# Side chains at the interface of a minibinder and a universal stress protein

The starting design was an 83-residue minibinder that laid its single β-strand along a strand of the target, with helices resting on either side. The target was a nucleotide-binding universal stress protein of the UspA family from Selenomonas, or possibly one domain of it.

Target sequence: MKNLTRILVPVDSSAGADRAVTLAASLAQATGAVLDVLHVSYFDADTDDEQESWLPASIAGPVGRVGQEALERARKYVPASVTAVYHRRTGIPAEEILGFAAEKQAGLIVIGCRGLGVVEGFLLGSVSQEIVERATVSVVVAR

Starting binder sequence: QKFKIILFFDDPDNPKELAEILDEITDTSAMIQFLLEQLKDLKEEYGDDEDAKEFMEQYFSFAKLYKDDNKDLFEEMLKIINQ

Folding the sequences together gives this model.
């Protein structure tokens, strides 16, 4: 990738995200690209529990902690030699990831998938499948 | 015109190989041929595994994005999945 300047890696605290960050960071190191590490949080509007209806306070605490933990976990896989920038967005994950890639002019998106027993890197979730189908830039699925 | 590539990669210790593959795939025929080779390797290694069949079908769904220009290669992928 001669002109690869930015790599986007969306993260949650999953093993799939760990593999995606590891691969994306390794590629960033080899190419000199900037690594953008992005966590996206969204609201669950389920009203069965009224405590969830006081959304701003409950979102600020748990959402902040989950997002911070996902980014801190990703940081463990990023060598000091790599220029990495850590971001948080709120919204529908696929929409925010695709919008972020366009906004930053990412040349590549690296995403993870789940490992199962004997078959590693097996299954894309609905967010990852939507990214593959809708992205206007290349997508690497880390196994 | 920037060509969109979709591929699986599982060797984080070899990022230069990934960079070379991304540079070598310059059109839809090369893209589908690379996916076909990955699918053949998966079929050889995991052929009868039910979870592997589902994963091989995801390769097929990615190949659909390039189907119109590569019908012969796409049909070869179909044969491998349906074995």
């Amino acid at each position: 990738m001669k002109n690869l300047t930015r790599i986007l890696v969306p993260v949650d605290s999953s093993a799939g995200a760990d593999r995606a960050v590891t691969l994306a960071a390794s590629l960033a190191q080899a190419t000199g690209a900037v690594l953008d590490v992005l966590h996206v949080s969204y609201f669950d509007a389920d009203t069965d529990d009224e405590q969830e209806s006081w959304l701003p306070a409950s979102i600020a605490g748990p959402v902040g902690r989950v997002g911070q933990e996902a980014l801190e976990r990703a940081r463990k896989y990023v060598p000091a030699s790599v220029t990495a920038v850590y971001h948080r967005r709120t919204g529908i994950p696929a929409e925010e990831i695709l919008g972020f890639a366009a906004e930053k002019q990412a040349g590549l998106i690296v995403i993870g998938c789940r490992g199962l027993g004997v078959v590693e890197g097996f299954l894309l979730g609905s967010v990852s499948q939507e990214i593959v189908e809708r992205a206007t830039v290349s997508v690497v699925v880390a196994r | 015109q920037k060509f969109k590539i979709i591929l699986f990669f599982d060797d984080p210790d070899n990022p230069k190989e990934l960079a070379e593959i991304l540079d070598e795939i310059t059109d839809t025929s090369a893209m589908i041929q690379f996916l076909l080779e990955q699918l053949k390797d998966l079929k050889e290694e995991y052929g009868d595994d039910e979870d592997a069949k589902e994963f091989m079908e995801q390769y097929f769904s990615f190949a659909k994005l390039y189907k119109d220009d590569n019908k012969d290669l796409f049909e070869e992928m179909l044969k491998i999945i349906n074995q």

All structures and effects on binding were computed, and none was measured.

The binder's Ile5, Leu7 and Phe9 formed a ladder of backbone hydrogen bonds with the target's Val139, Val141 and Arg143. On one flank, the binder's Pro12, Pro15 and Leu18 covered the target helix bearing Leu23 and Leu27. On the other, the binder's third helix lay against target Leu123, Leu124 and Val132. Each mutant was made from the working design, meaning the best so far, and compared with it.

## The paired strands

When K4L, F9Q and D10Q were applied together, predicted binding weakened sharply. The binder's Lys4, just before the strand, had hydrogen-bonded to the target backbone at Val132 and Ala135. At the strand's other end, Phe9 had rested on target Leu23, and Asp10 on target Arg143. The mutant could not be placed reliably on the target, and the loss could not be assigned to any one substitution.

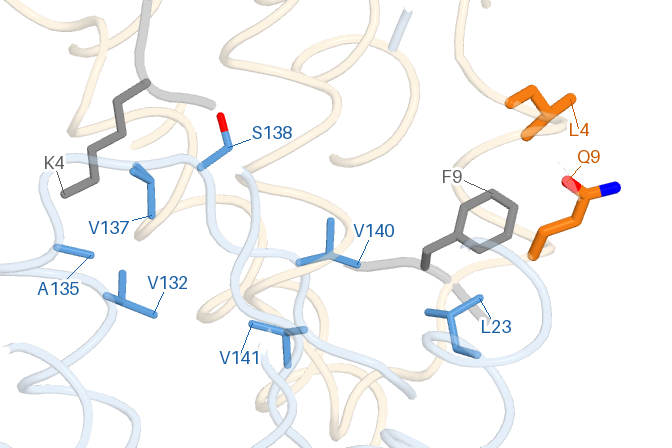
F9Q and K4L are laid onto the earlier pose near target Leu23, Val132 and Ala135, with old side chains gray, new ones orange and target residues blue. Only one of the repeated predictions is pictured each time, with dashes for its possible hydrogen bonds; the text follows the consensus of the predictions, so the two can differ.

The F9P mutant was predicted to bind far worse. Besides touching target Leu23, the binder's Phe9 had paired through its backbone with target Val141 and Arg143. Proline lacks an amide hydrogen and fits poorly in a strand, so it probably disrupted both roles. No convincing complex emerged.

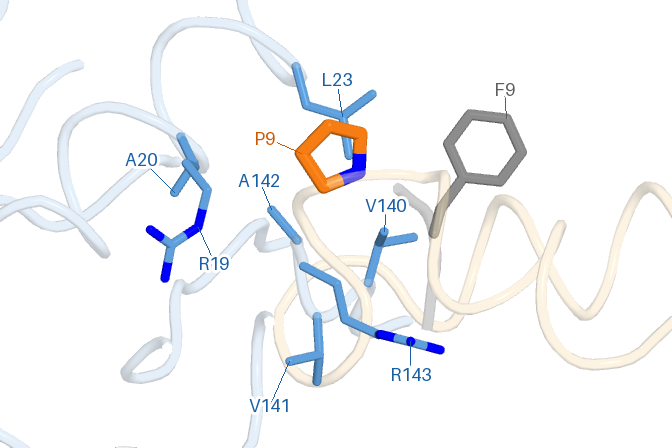
F9P is laid onto the earlier pose beside target Leu23, Val141 and Arg143.

The I5K mutant was classed as strongly reducing predicted affinity. The binder's Ile5 had hydrogen-bonded to target Ser138 and Val139 through its backbone, which lysine could also do, so the contacts did not explain why the mutant found no clear placement. A hydrophobic, β-branched side chain may have helped hold the strand in shape.

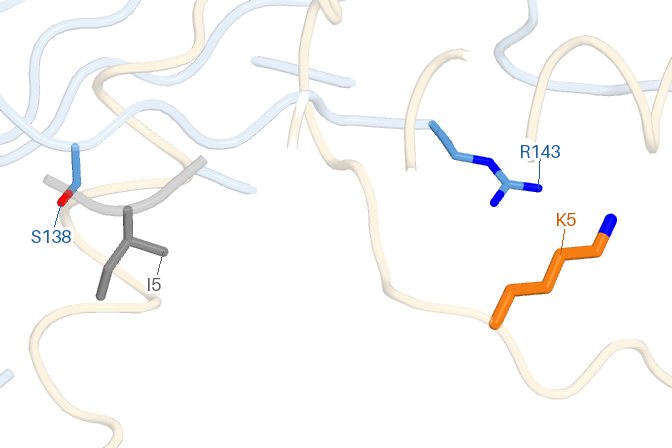
I5K is overlaid on the earlier pose with target Ser138 and Arg143.

The binder was next modified through I5K, L7M, F8I and P12T, and its computed affinity fell steeply. In the binder's strand, Leu7 had touched target Val140, and Phe8 had lain against target Val141 and Arg143. Pro12, in the following loop, had met target Thr22 and Leu23. The mutant's position was uncertain. Since I5K had been damaging alone, the result said little about its companions.

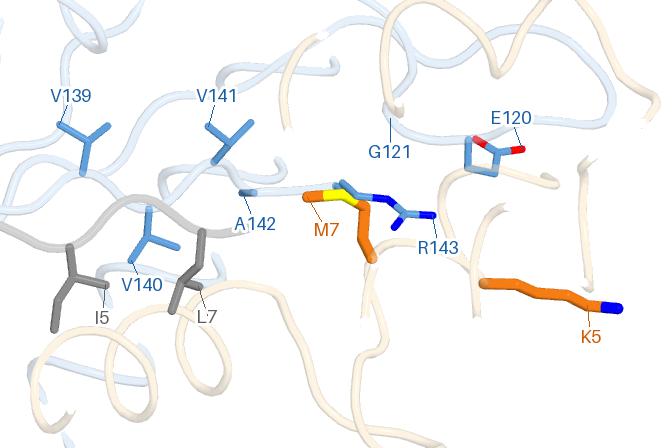
L7M and I5K are laid onto the earlier pose along target Val139 to Arg143.

## The flanking helices and the strand between them

When F3L, A19L, L22F and S61R were applied, predicted binding strengthened, and this mutant became the working design. In the binder's first helix, Ala19 had only grazed target Met1 and Leu27, whereas Leu19 settled against them and Thr31. Phe22 kept the old leucine's contact with target Met1 and also reached Ser138 and Val140. Larger nonpolar side chains plausibly covered this mostly hydrophobic patch more completely.

In the third helix, Arg61 hydrogen-bonded to target Gln129, where serine had made no lasting contact. The binder's Leu3 merely brushed target Ser138, as Phe3 had. The gain belonged to the four substitutions as a group.

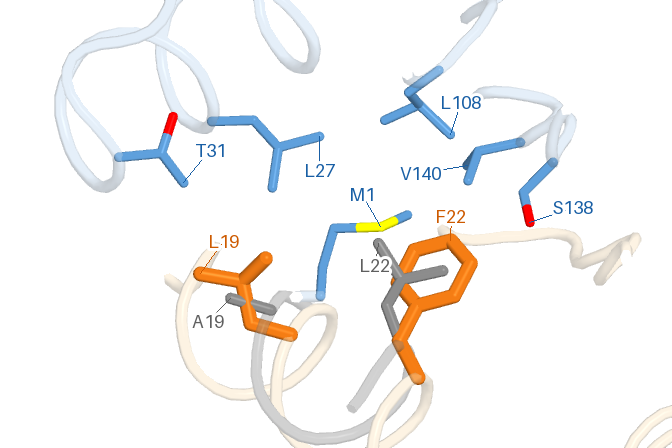
L22F and A19L are shown with target Met1, Leu27, Thr31, Ser138 and Val140.

The F8Y mutant was expected to bind far worse than this new working design. The binder's Phe8 had pressed against target Val141 and Arg143, and with tyrosine there the complex was no longer well defined. Tyrosine adds only a hydroxyl, but burying one is costly without room and a hydrogen-bond partner. These particular surroundings may not have offered them.

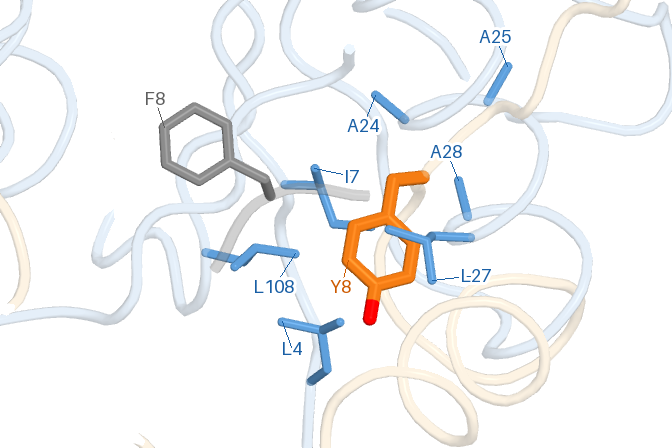
F8Y is laid onto the earlier pose, with target Ala24, Leu27 and Leu108 among the residues drawn.

For E54V, the verdict was a large loss of predicted affinity. In the working design, Glu54 of the binder's third helix formed a salt bridge with target Arg114. Valine cannot pair with a charge and is also a poorer helix former. Either property could explain why the mutant had no dependable binding position.

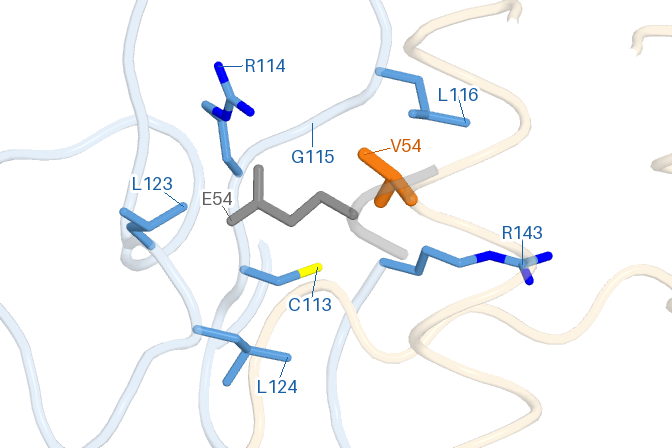
E54V is overlaid on the earlier pose near target Arg114, Leu123 and Leu124.

Through L19Y the first helix was modified again, and modelled affinity fell heavily. The binder's Leu19 had fitted among target Met1, Leu27 and Thr31, while the tyrosine mutant could not be seated with any certainty. The site had accommodated alanine and leucine, so a rigid ring with a polar tip was probably too bulky or too polar.

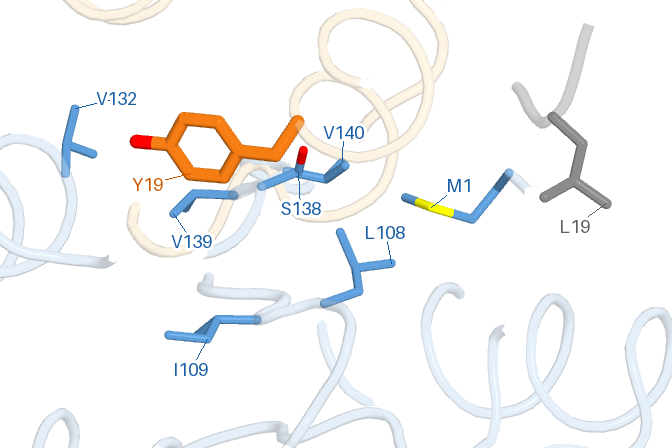
L19Y is laid onto the earlier pose with target Met1, Leu108 and Val140.

When E54F was applied, predicted binding weakened greatly. The binder again gave up the carboxylate that paired with target Arg114, and no trustworthy arrangement was found. A small and a large hydrophobic residue had now fared alike, suggesting that the missing charge mattered more than the size of its replacement.

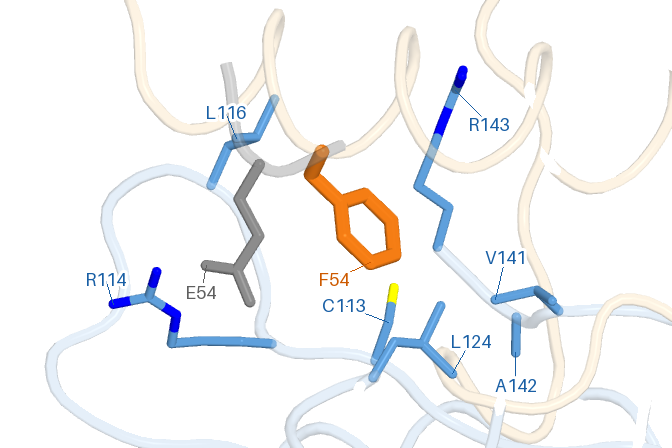
E54F is laid onto the earlier pose near target Arg114, Leu116 and Leu124.

The mutant carrying F9Q alone was predicted to bind much worse. The binder's Gln9 kept neither the contact with target Leu23 nor the backbone pairing with Val141 and Arg143. The whole binder shifted, and its Lys4, Phe8 and Pro12 stopped resting on target Ala135, Arg143 and Thr22, respectively. Glutamine can make the same backbone bonds as phenylalanine, so the ring had probably anchored the strand where those bonds could form.

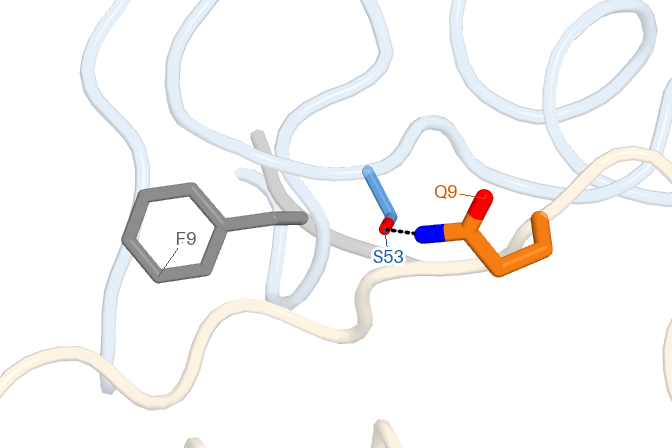
F9Q is shown near target Ser53, with the old binder laid onto the new pose.

The combination of D10S, L19S and A52F was classed as severely reducing computed affinity. The binder's Asp10 had formed a salt bridge with target Arg143, and Leu19 had covered target Met1, Leu27 and Thr31. Serine offers neither the charge nor the nonpolar bulk. Ala52, in the third helix, had only skimmed target Leu116. With no reliable structure for the complex, the effects could not be separated.

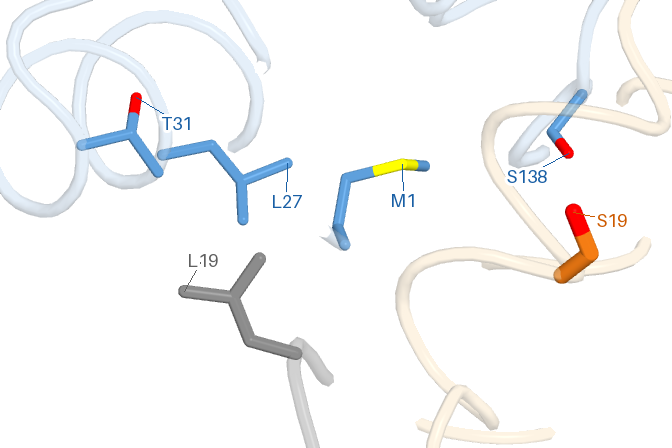
L19S is overlaid on the earlier pose beside target Met1, Leu27 and Thr31.

## The helices and strand around the target's Phe122

The binder was then modified through Q38E, and its predicted affinity rose, making this the working design. Neither glutamine nor glutamate at this position in the second helix made a lasting contact with the target. Elsewhere, the binder's Leu42 came to rest on target Phe122, while its Tyr59 lost a hydrogen bond to target Arg143. The effect was presumably indirect, and the contacts did not reveal how it arose.

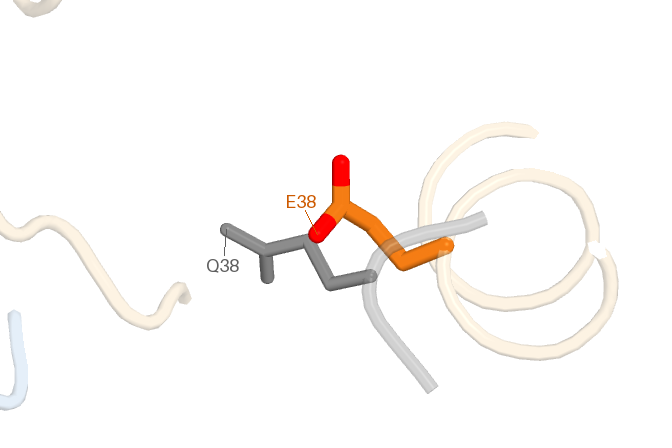
Q38E is shown with no target residue close enough to be drawn.

When L7M, F9L, D10Y and F55Y were applied, modelled binding weakened drastically. The binder's Leu7 and Phe9 had belonged to the strand pairing, Asp10 had paired with target Arg143, and Phe55 had lain against target Val119 and Phe122. No clear binding mode remained. The lost ring at position 9, the lost charge at 10 and the new hydroxyl beside a hydrophobic patch were all plausible causes, but none was isolated.

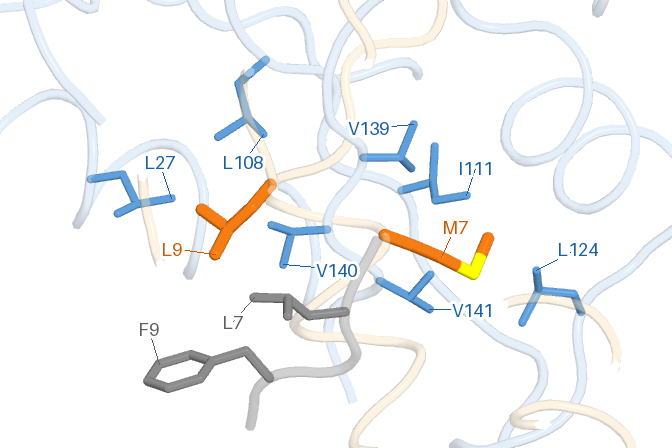
F9L and L7M are laid onto the earlier pose near target Leu27, Val139, Val140 and Val141.

The mutant with I5K, F8Y and K79E was expected to bind far worse. The binder's Ile5 had paired with target Val139, and Phe8 by now touched target Phe122 as well as Val141 and Arg143. Lys79, in the fourth helix, had no regular partner on the target. Each strand substitution had been harmful alone in an earlier design, making them the likelier reasons that this complex was poorly defined.

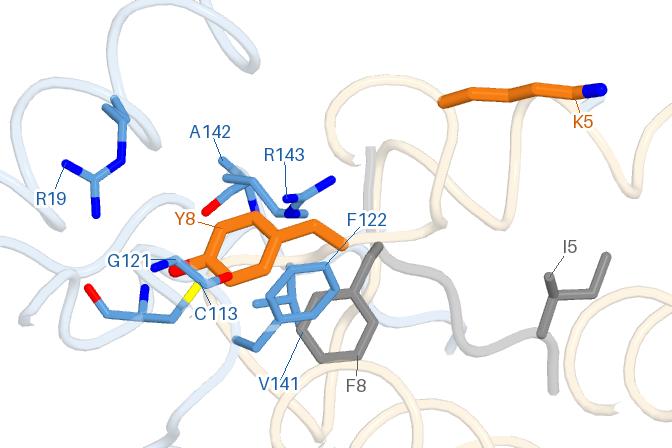
F8Y and I5K are laid onto the earlier pose with target Phe122, Val141 and Arg143.

For I5V, P12G, F22L and K40E, the verdict was a large drop in predicted affinity. The binder's Val5 kept the backbone bonds to target Ser138 and Val139, Leu22 still touched target Met1 and Val140, and position 40 stayed out of the interface.

The clearest change was at Gly12, which lost proline's contacts with target Thr22, Leu23 and Ser26. The binder's Pro15 also left target Leu27 and Ala30, and Asp10 no longer lay against Arg143. New contacts with target Val137, Leu123 and Leu124 did not compensate. Flexible glycine may have loosened a loop that proline had held in shape, although P12G was never tested alone.

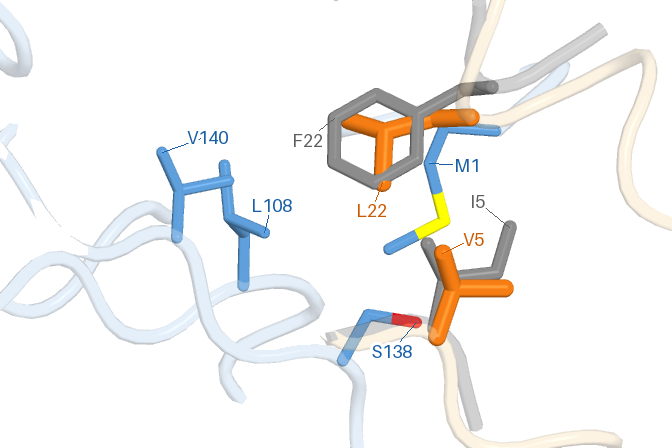
F22L and I5V are shown with target Met1, Leu108, Ser138 and Val140.

Through F8Y, K16Q and F62M the binder was modified again, and its computed affinity rose, so all three were carried forward. The binder's Tyr8 retained the ring's contacts with target Phe122, Val141 and Arg143, and added a hydrogen bond to the Phe122 backbone. Met62 touched target Val132 but not Leu124, where Phe62 had touched both. Position 16, in the first helix, made no lasting contact before or after.

Elsewhere, the binder's Asp49 met target Val119 and its Asp51 met Leu123, although Asp51 also approached the like-charged target Glu120, and binder Phe55 left Phe122. The contrast with F8Y alone was instructive. Flexible methionine may have made room for the hydroxyl to find a partner, but Q38E and K16Q were also present, so this remained an inference.

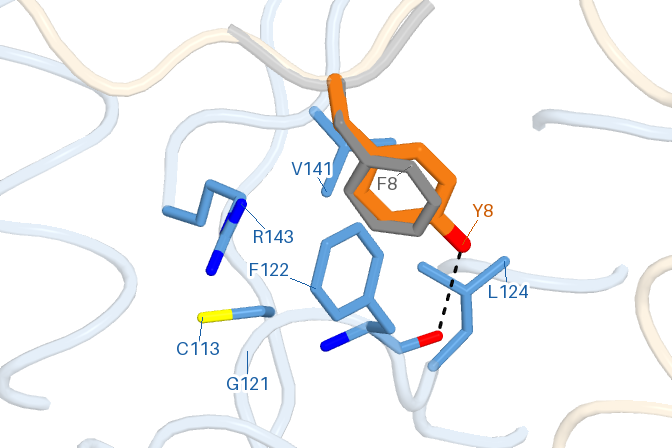
F8Y is shown among target Gly121, Phe122, Leu124, Val141 and Arg143.

## The polar edge at the target's Gln129 and Glu133

When R61V was applied, predicted binding weakened sharply. The binder's Arg61 had stretched along target Gln129 and Glu133, forming a salt bridge with the latter. Valine still touched Glu133 but lost the charge pairing and the reach to Gln129. The binder's Tyr8 also lost its hold on target Phe122, and Tyr46 left target Val118, although Phe55 regained Phe122. The arginine may therefore have helped position this whole flank.

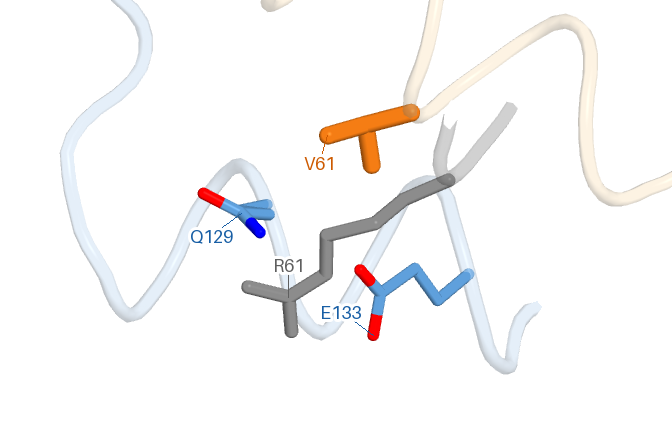
R61V is shown beside target Gln129 and Glu133.

## The interface as a whole

The best design carried F3L, F8Y, K16Q, A19L, L22F, Q38E, S61R and F62M, and it was predicted to bind far better than the starting design.

Final binder sequence: QKLKIILYFDDPDNPQELLEIFDEITDTSAMIQFLLEELKDLKEEYGDDEDAKEFMEQYFRMAKLYKDDNKDLFEEMLKIINQ

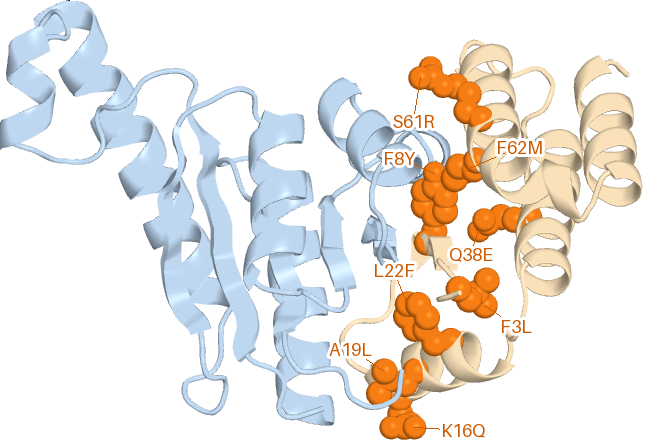
The final complex is shown with the target pale blue, the binder pale orange and the side chains that differ from the start as orange spheres.

The predictions favored a binder built around a strand paired with target Val139 to Arg143. Although that pairing ran through the backbone, side chains mattered: the binder's Ile5 and Phe9 were each strongly preferred to a polar replacement. Position 8 held an aromatic ring throughout the working designs, with tyrosine favored only in the company of Met62, Gln16 and Glu38.

Over the target's Met1, Leu23, Leu27 and Val140, the favored binder surface was nonpolar, with Pro12 in the loop and Leu19 and Phe22 in the first helix, though much of that evidence came from grouped substitutions. On the other flank, the predictions favored complementary charges, with binder Glu54 facing target Arg114 and binder Arg61 facing target Glu133. They argued against lysine at binder position 5, proline or glutamine at 9, tyrosine at 19, and hydrophobic replacements for either of those charged residues.